# Fitting a nanobody to a helix and strand of a DUF4268 protein

This site on a DUF4268 domain-containing protein from Eubacteriales poses a mixed chemical problem. A helix presents valines and a tryptophan among acidic residues, while a neighbouring strand offers backbone groups that need hydrogen-bond partners once water is displaced.

Target sequence: MFLFRKKEMDIAAAKQFWKWFVENEQWIIDNVSSNGVEVVWAIDAQIKPVFPYFKKELEFQLGFNHGIGKFFFFHFGNKNLISDAQKLDELMPESLRQRWSFVIEK

Starting nanobody (VHH): QLQLVESGGGLVQAGGSMRLSCAASMFIARLVMGWHRQAPGKQRELVAKIYGGSTDYDDSVKGRFTISRDNTKNTVYLQMNSLKVEDTAVYYCAATPRSLLGPVAYWGQGTQVTVSS

Here is the predicted structure of the unmutated complex.
Amino acid sequence: MFLFRKKEMDIAAAKQFWKWFVENEQWIIDNVSSNGVEVVWAIDAQIKPVFPYFKKELEFQLGFNHGIGKFFFFHFGNKNLISDAQKLDELMPESLRQRWSFVIEK
Amino acid sequence: QLQLVESGGGLVQAGGSMRLSCAASMFIARLVMGWHRQAPGKQRELVAKIYGGSTDYDDSVKGRFTISRDNTKNTVYLQMNSLKVEDTAVYYCAATPRSLLGPVAYWGQGTQVTVSS
């Protein structure tokens, strides 16, 4: 007998990821260059629950320079990641879009 | 803040072997880890680097040096065999986060390796 779990993005975790990002945006900006390893692991902890079906590490890159933030999400051709990253992008607060680009990459 | 601490250096006869260790204060899984060396009066040069399962070596050490990692101990190693006097240098552990845009690198304080003839 097989137990079937739905393999889909966790919408509550996605909303929590963006809420966390908004609440910690200044810390991210202040630390991404000088203490960026802590920023990366904090982001990893918040984004991993969004894609519970994906057991490998999610690949992303970020930086903040001259008032402009970039967050690249890499899907490497995974159809579930492509679809769900688009949903994650749709949930991004407008206040963050003023300073941050969320870019879905192969 | 990520800190890197090298150990294992010292004096060794030419032809001998030595293993260097680099302990990181944070998880290393998302970092390109590497060893560099600087001989007196020379520029610091890349010796070896490792990311995931991929390694890369300077031609001068291929076949003699092996870089490896233990993610459970947050430690990177450099096994140095068939040592030559020319390998004498201060060896530095380096880490570069792949998840960060821009040229960001973290360095240890270095460990001296001296190869006597």
């Amino acid at each position: 007998m097989f137990l079937f779990r739905k393999k889909e993005m966790d919408i509550a975790a996605a909303k929590q990821f963006w809420k966390w990002f908004v609440e910690n945006e200044q810390w991210i900006i202040d630390n991404v260059s000088s203490n960026g390893v802590e920023v990366v692991w904090a982001i990893d902890a918040q984004i991993k629950p969004v894609f519970p079906y994906f057991k490998k590490e999610l690949e992303f890159q970020l930086g903040f320079n001259h008032g402009i933030g970039k967050f690249f999400f890499f899907h490497f051709g995974n159809k579930n990641l492509i679809s769900d990253a688009q949903k994650l992008d749709e949930l991004m607060p407008e206040s963050l879009r003023q300073r941050w680009s969320f870019v879905i990459e192969k | 803040q990520l800190q890197l601490v090298e150990s294992g250096g010292g004096l060794v006869q030419a032809g001998g072997s030595m293993r260097l260790s680099c302990a990181a204060s944070m998880f290393i899984a998302r970092l390109v880890m590497g060893w560099h060396r600087q001989a007196p009066g020379k520029q610091r040069e890349l010796v070896a680097k490792i990311y995931g399962g991929s390694t890369d070596y300077d031609d001068s050490v291929k076949g003699r040096f092996t870089i490896s990692r233990d993610n459970t101990k947050n430690t990177v190693y450099l096994q140095m065999n068939s040592l030559k006097v020319e390998d004498t240098a201060v060896y530095y552990c380096a880490a570069t986060p792949r998840s960060l845009l821009g040229p960001v690198a973290y360095w240890g304080q270095g460990t001296q390796v001296t190869v006597s003839s």

Numbering runs sequentially along each chain, without an antibody scheme. However plausible, the structures and binding effects below are computed, not measured.

## Leu101→Phe

This CDR3 swap is predicted to be neutral. The binder's Leu101 lies against target Gln61, Leu62, Gly63 and Phe72, and pairs its backbone with Leu62. Phenylalanine keeps all this and reaches target Lys70, while binder Arg98 gains a salt bridge to Glu59. A larger hydrophobe apparently fits without adding much, so leucine stays.

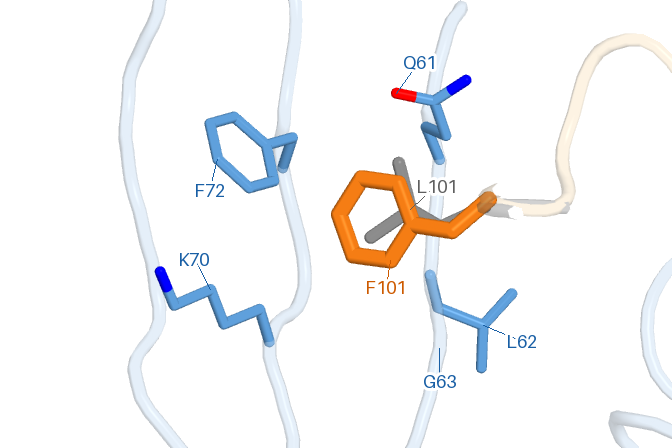
Leu101→Phe, with the old side chain gray, the new one orange, and target Gln61, Leu62, Gly63, Lys70 and Phe72 blue. The close-ups each come from a single predicted structure, whose polar contacts are dashed; the text counts only contacts that most of the models share.

## Tyr51→Phe and Leu101→Arg

The double mutant underperforms in silico. In CDR2, Tyr51 only grazes target Glu59 and now loses its hydroxyl, while arginine brings charge to leucine's largely nonpolar seat. The charge seems the likelier problem, but no reliable complex emerges and the effects cannot be separated.

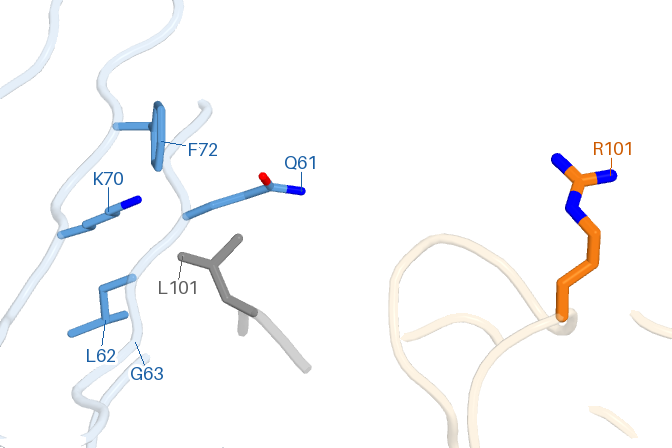
Leu101→Arg, overlaid on the earlier pose, near target Gln61, Leu62, Lys70 and Phe72.

## Tyr106→Leu

Leucine at this CDR3 position is expected to hurt. Tyr106 rests on target Val37 and hydrogen-bonds to the backbone of Gly36. The mutant's placement is uncertain, but leucine has neither the ring nor the hydroxyl, and either loss could matter.

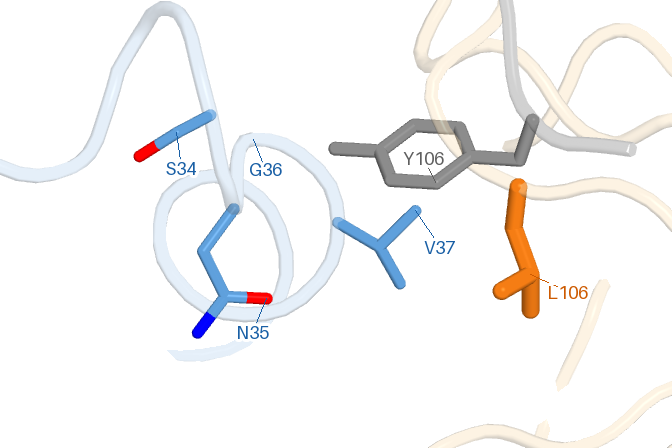
Tyr106→Leu beside target Ser34, Asn35, Gly36 and Val37.

## Arg30→Lys

This CDR1 swap is predicted to boost binding. Arg30 forms salt bridges with target Asp44 and Glu57, hydrogen-bonds to the Leu58 backbone, and leans on Trp41 and Phe60. Lysine keeps the polar network and Trp41, trading packing against Phe60 for packing against Asp44. Its compact charged tip may suit this acidic patch better. The mutant becomes the best design so far.

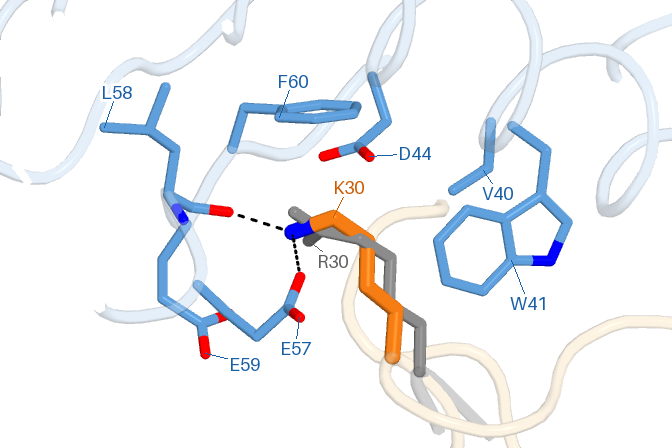
Arg30→Lys among target Trp41, Asp44, Glu57, Leu58 and Phe60.

## Tyr51→Arg

On the Lys30 design, this swap is predicted to be strongly deleterious. Here the binder's Tyr51 hydrogen-bonds to target Glu59. Arginine might seem a natural partner for that acid, yet no dependable binding mode appears. Opposite charges presumably help only when the geometry also fits.

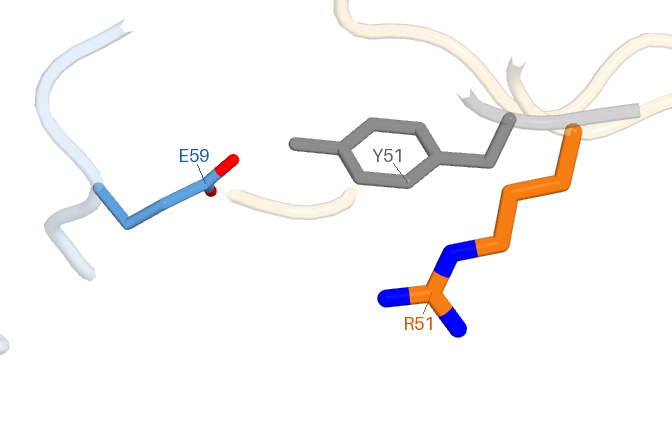
Tyr51→Arg beside target Glu59.

## Ile28→Val

Trimming this CDR1 residue by one carbon is predicted to diminish binding sharply. Ile28 has no consistent contact with the target and the mutant cannot be placed reliably, so contacts do not explain the result. Isoleucine may support the loop's shape.

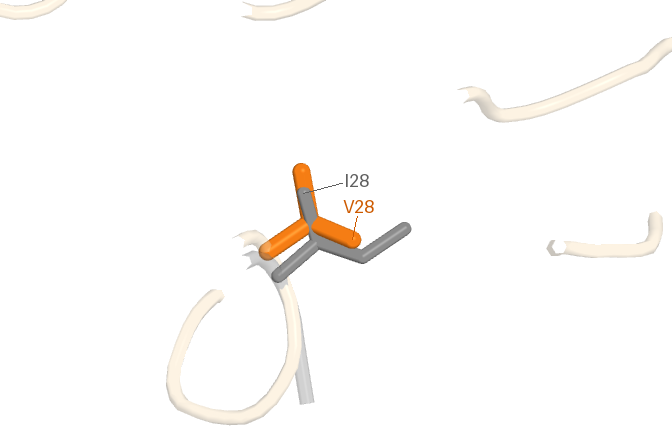
Ile28→Val, with no target residue close enough to draw.

## Arg98→Ser and Ser99→Phe

Together these CDR3 swaps are expected to hurt badly, leaving the binding geometry unresolved. Arg98 bonds to target Gln61 through its backbone, which serine could in principle also do. Ser99 nestles against target Val40 and Phe60, hydrogen-bonds to the Phe60 backbone, and pairs main chains with Leu62. Phenylalanine could crowd that close approach.

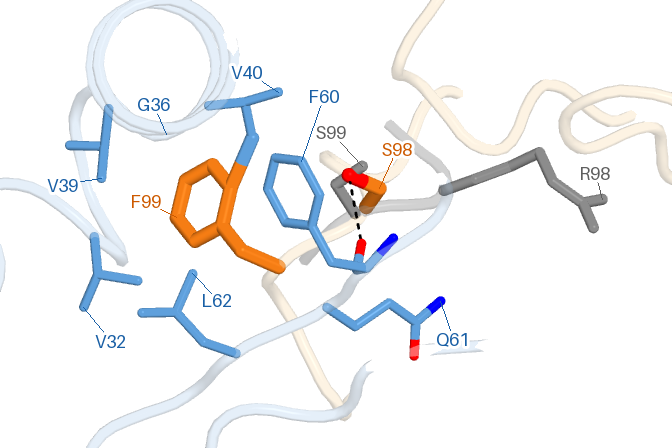
Ser99→Phe and Arg98→Ser near target Val40, Phe60, Gln61 and Leu62.

## Phe27→Tyr and Ser99→Arg

This mutant underperforms by a wide margin in silico and has no trustworthy pose. Tyrosine adds a hydroxyl to the CDR1 ring lying against target Trp41. Arginine puts a long, charged chain where serine fits beside target Val40 and Phe60. The latter looks more disruptive, though either may contribute.

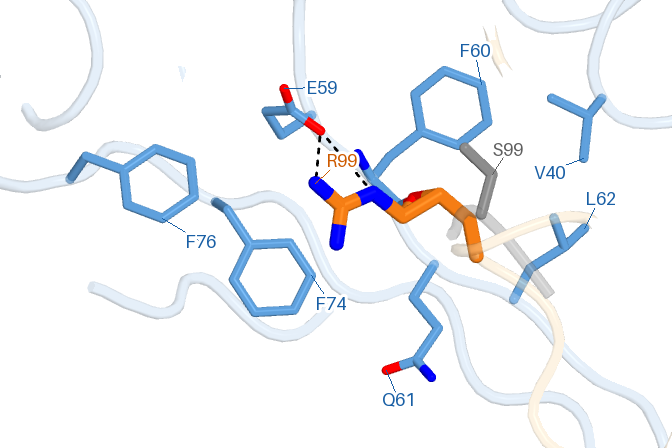
Ser99→Arg near target Val40, Glu59, Phe60, Leu62, Phe74 and Phe76.

## Ser99→Phe

Alone, this swap is predicted to be highly deleterious, so it needs no help from Arg98→Ser to do damage. No convincing complex is modelled. Phenylalanine cannot replace serine's side-chain hydrogen bond to target Phe60, and its bulk probably pushes the loop away from Leu62.

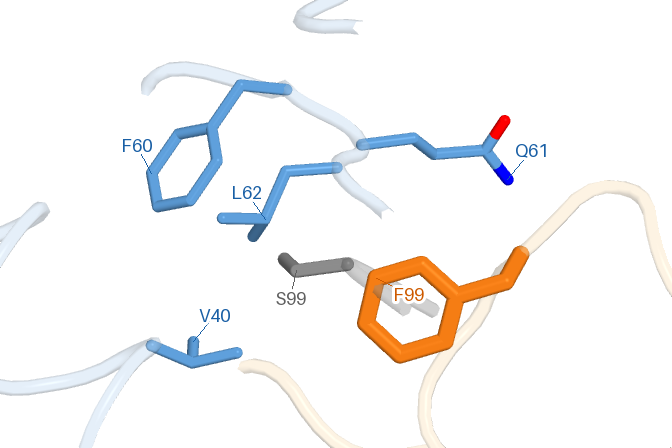
Ser99→Phe, overlaid on the earlier pose, with target Val40, Phe60, Gln61 and Leu62.

## Met26→Glu and Pro97→Leu

The pair is predicted to diminish binding greatly. Met26 in CDR1 covers target Val37 and Glu38, and Pro97 in CDR3 also touches Val37. Glutamate may be repelled by Glu38, and losing proline may loosen CDR3. With the mutant's orientation uncertain, both remain guesses.

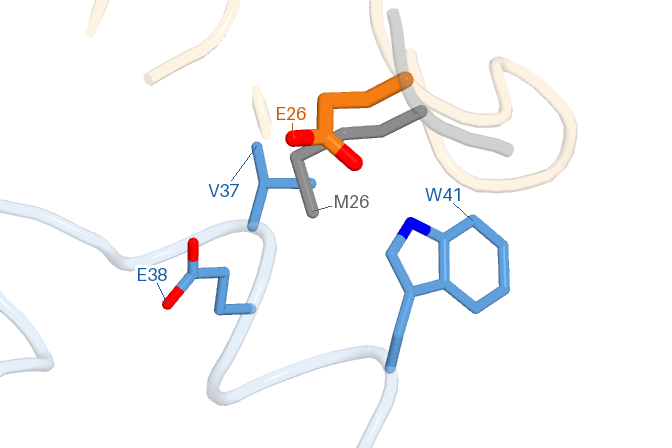
Met26→Glu beside target Val37, Glu38 and Trp41.

## Ala29→Asn and Ser99→Lys

These swaps are expected to hurt severely, and the nanobody finds no well-defined position. Ala29 in CDR1 only brushes target Trp41 and Glu57, whereas Ser99 is hydrogen-bonded to the target strand. Lysine plausibly crowds that spot, although asparagine's share is unknown.

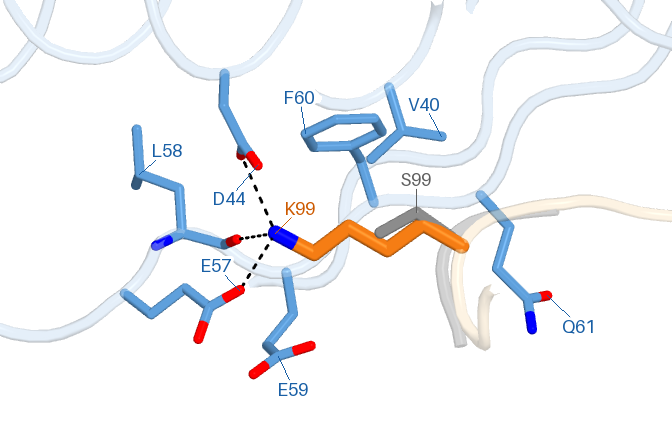
Ser99→Lys near target Val40, Asp44, Glu57, Glu59 and Phe60.

## Met26→Val and Phe27→Leu

In silico, this CDR1 mutant underperforms the best design so far. Leu27 retains phenylalanine's packing and backbone hydrogen bond with target Trp41. Val26 still touches target Val37 but no longer reaches Glu38, and the binder's framework Leu2 loses its contact with Val37. Thinner coverage of the helix may be the cost.

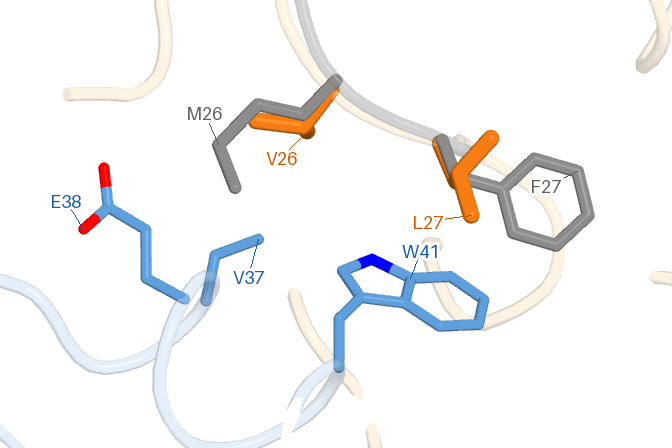
Met26→Val and Phe27→Leu with target Val37, Glu38 and Trp41.

## Phe27→Met

Methionine here is predicted to be beneficial. Like phenylalanine, it lies against target Trp41 and bonds to it through the backbone, so the contacts offer no explanation. A flexible chain may simply settle better on the indole ring. Met27 joins Lys30 in the best design so far.

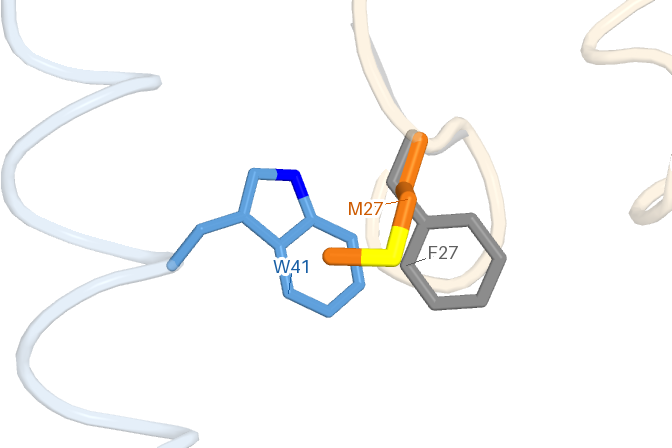
Phe27→Met beside target Trp41.

## Ser99→Tyr and Leu101→Asn

This combination is predicted to be very deleterious, with no credible docked arrangement. Both original residues pair their backbones with target Leu62. Tyrosine probably overfills serine's space, while asparagine offers a polar amide where leucine met target Phe72.

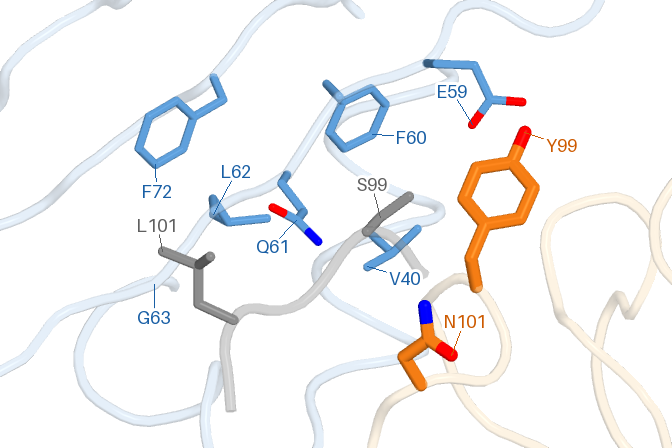
Ser99→Tyr and Leu101→Asn, overlaid on the earlier pose, near target Val40, Phe60, Leu62 and Phe72.

## Leu101→Arg

As a single swap, arginine is expected to hurt greatly. The mutant cannot be positioned with confidence, but burying a charge against target Leu62 and Phe72, near Lys70, is likely costly. That fits the tolerance for phenylalanine and suggests arginine contributed to the earlier loss alongside Tyr51→Phe.

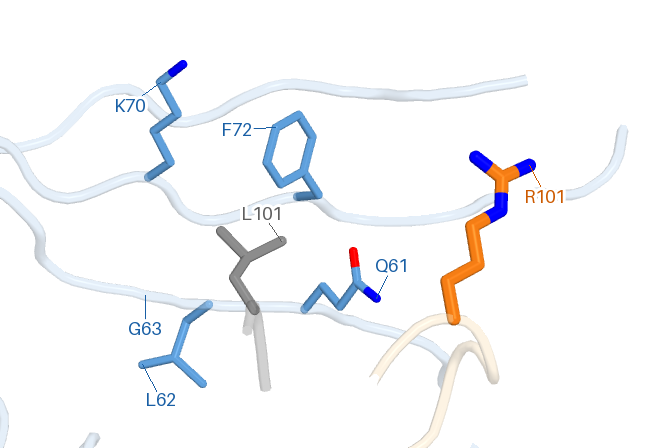
Leu101→Arg, overlaid on the earlier pose, with target Gln61, Leu62, Gly63, Lys70 and Phe72.

## Ala29→Ser and Leu100→Ile

These swaps are expected to help, and both are kept. In CDR3, Leu100 contacts target Gly36 and Val40, and isoleucine extends this to Val32 and Leu62. Ala29 rests on target Trp41 in the preceding design, while serine only skims Trp41 and Glu57. Binder Lys30 also gains packing against Glu57. Better filling between helix and strand is a plausible cause, but neither swap is tested alone.

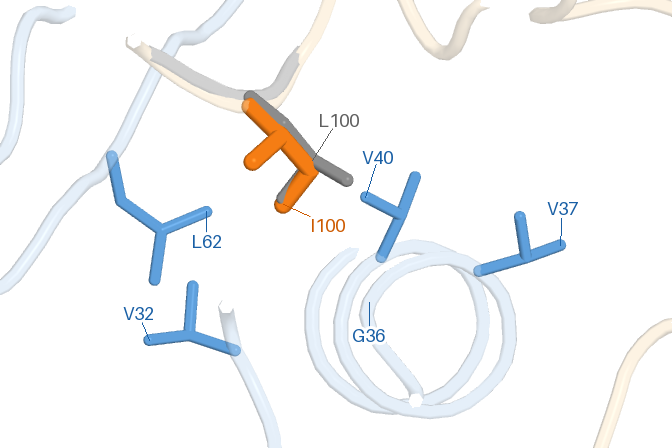
Leu100→Ile among target Val32, Gly36, Val37, Val40 and Leu62.

## Phe27→Met, Ala29→Ser, Arg30→Lys and Leu100→Ile together

The best design overall carries these four swaps. It far outperforms the start in silico, and its interface is confidently modelled.

Final sequence: QLQLVESGGGLVQAGGSMRLSCAASMMISKLVMGWHRQAPGKQRELVAKIYGGSTDYDDSVKGRFTISRDNTKNTVYLQMNSLKVEDTAVYYCAATPRSILGPVAYWGQGTQVTVSS

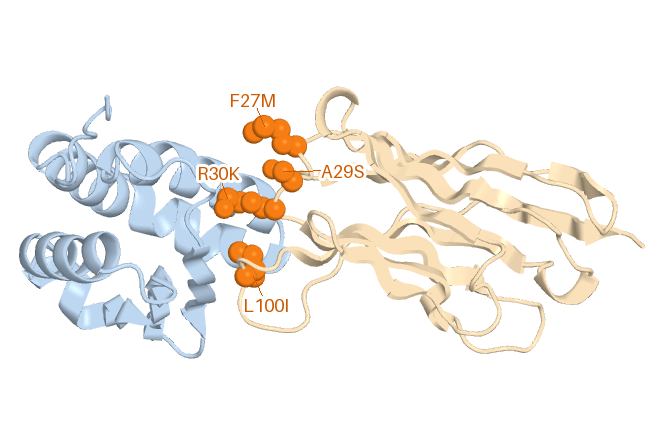
The final complex, with the target pale blue, the binder pale orange, and side chains that differ from the start as orange spheres.

## What this target wants

Along the target strand, the predictions favor a CDR3 that pairs backbones with Leu62, using a small serine at binder position 99 and leucine or phenylalanine at 101. Ile100, favored together with Ser29, bridges strand and helix.

On the helix, they favor binder Met26 and Tyr106 around target Val37, supported by binder Leu2 and Leu31, with a flexible Met27 against target Trp41. The target's Asp44 and Glu57 are better served by lysine than arginine at binder position 30.

The predictions argue against bulk at binder position 99, arginine at 101 or 51, and leucine at 106. They also favor keeping Ile28, even though it makes no steady contact with the target.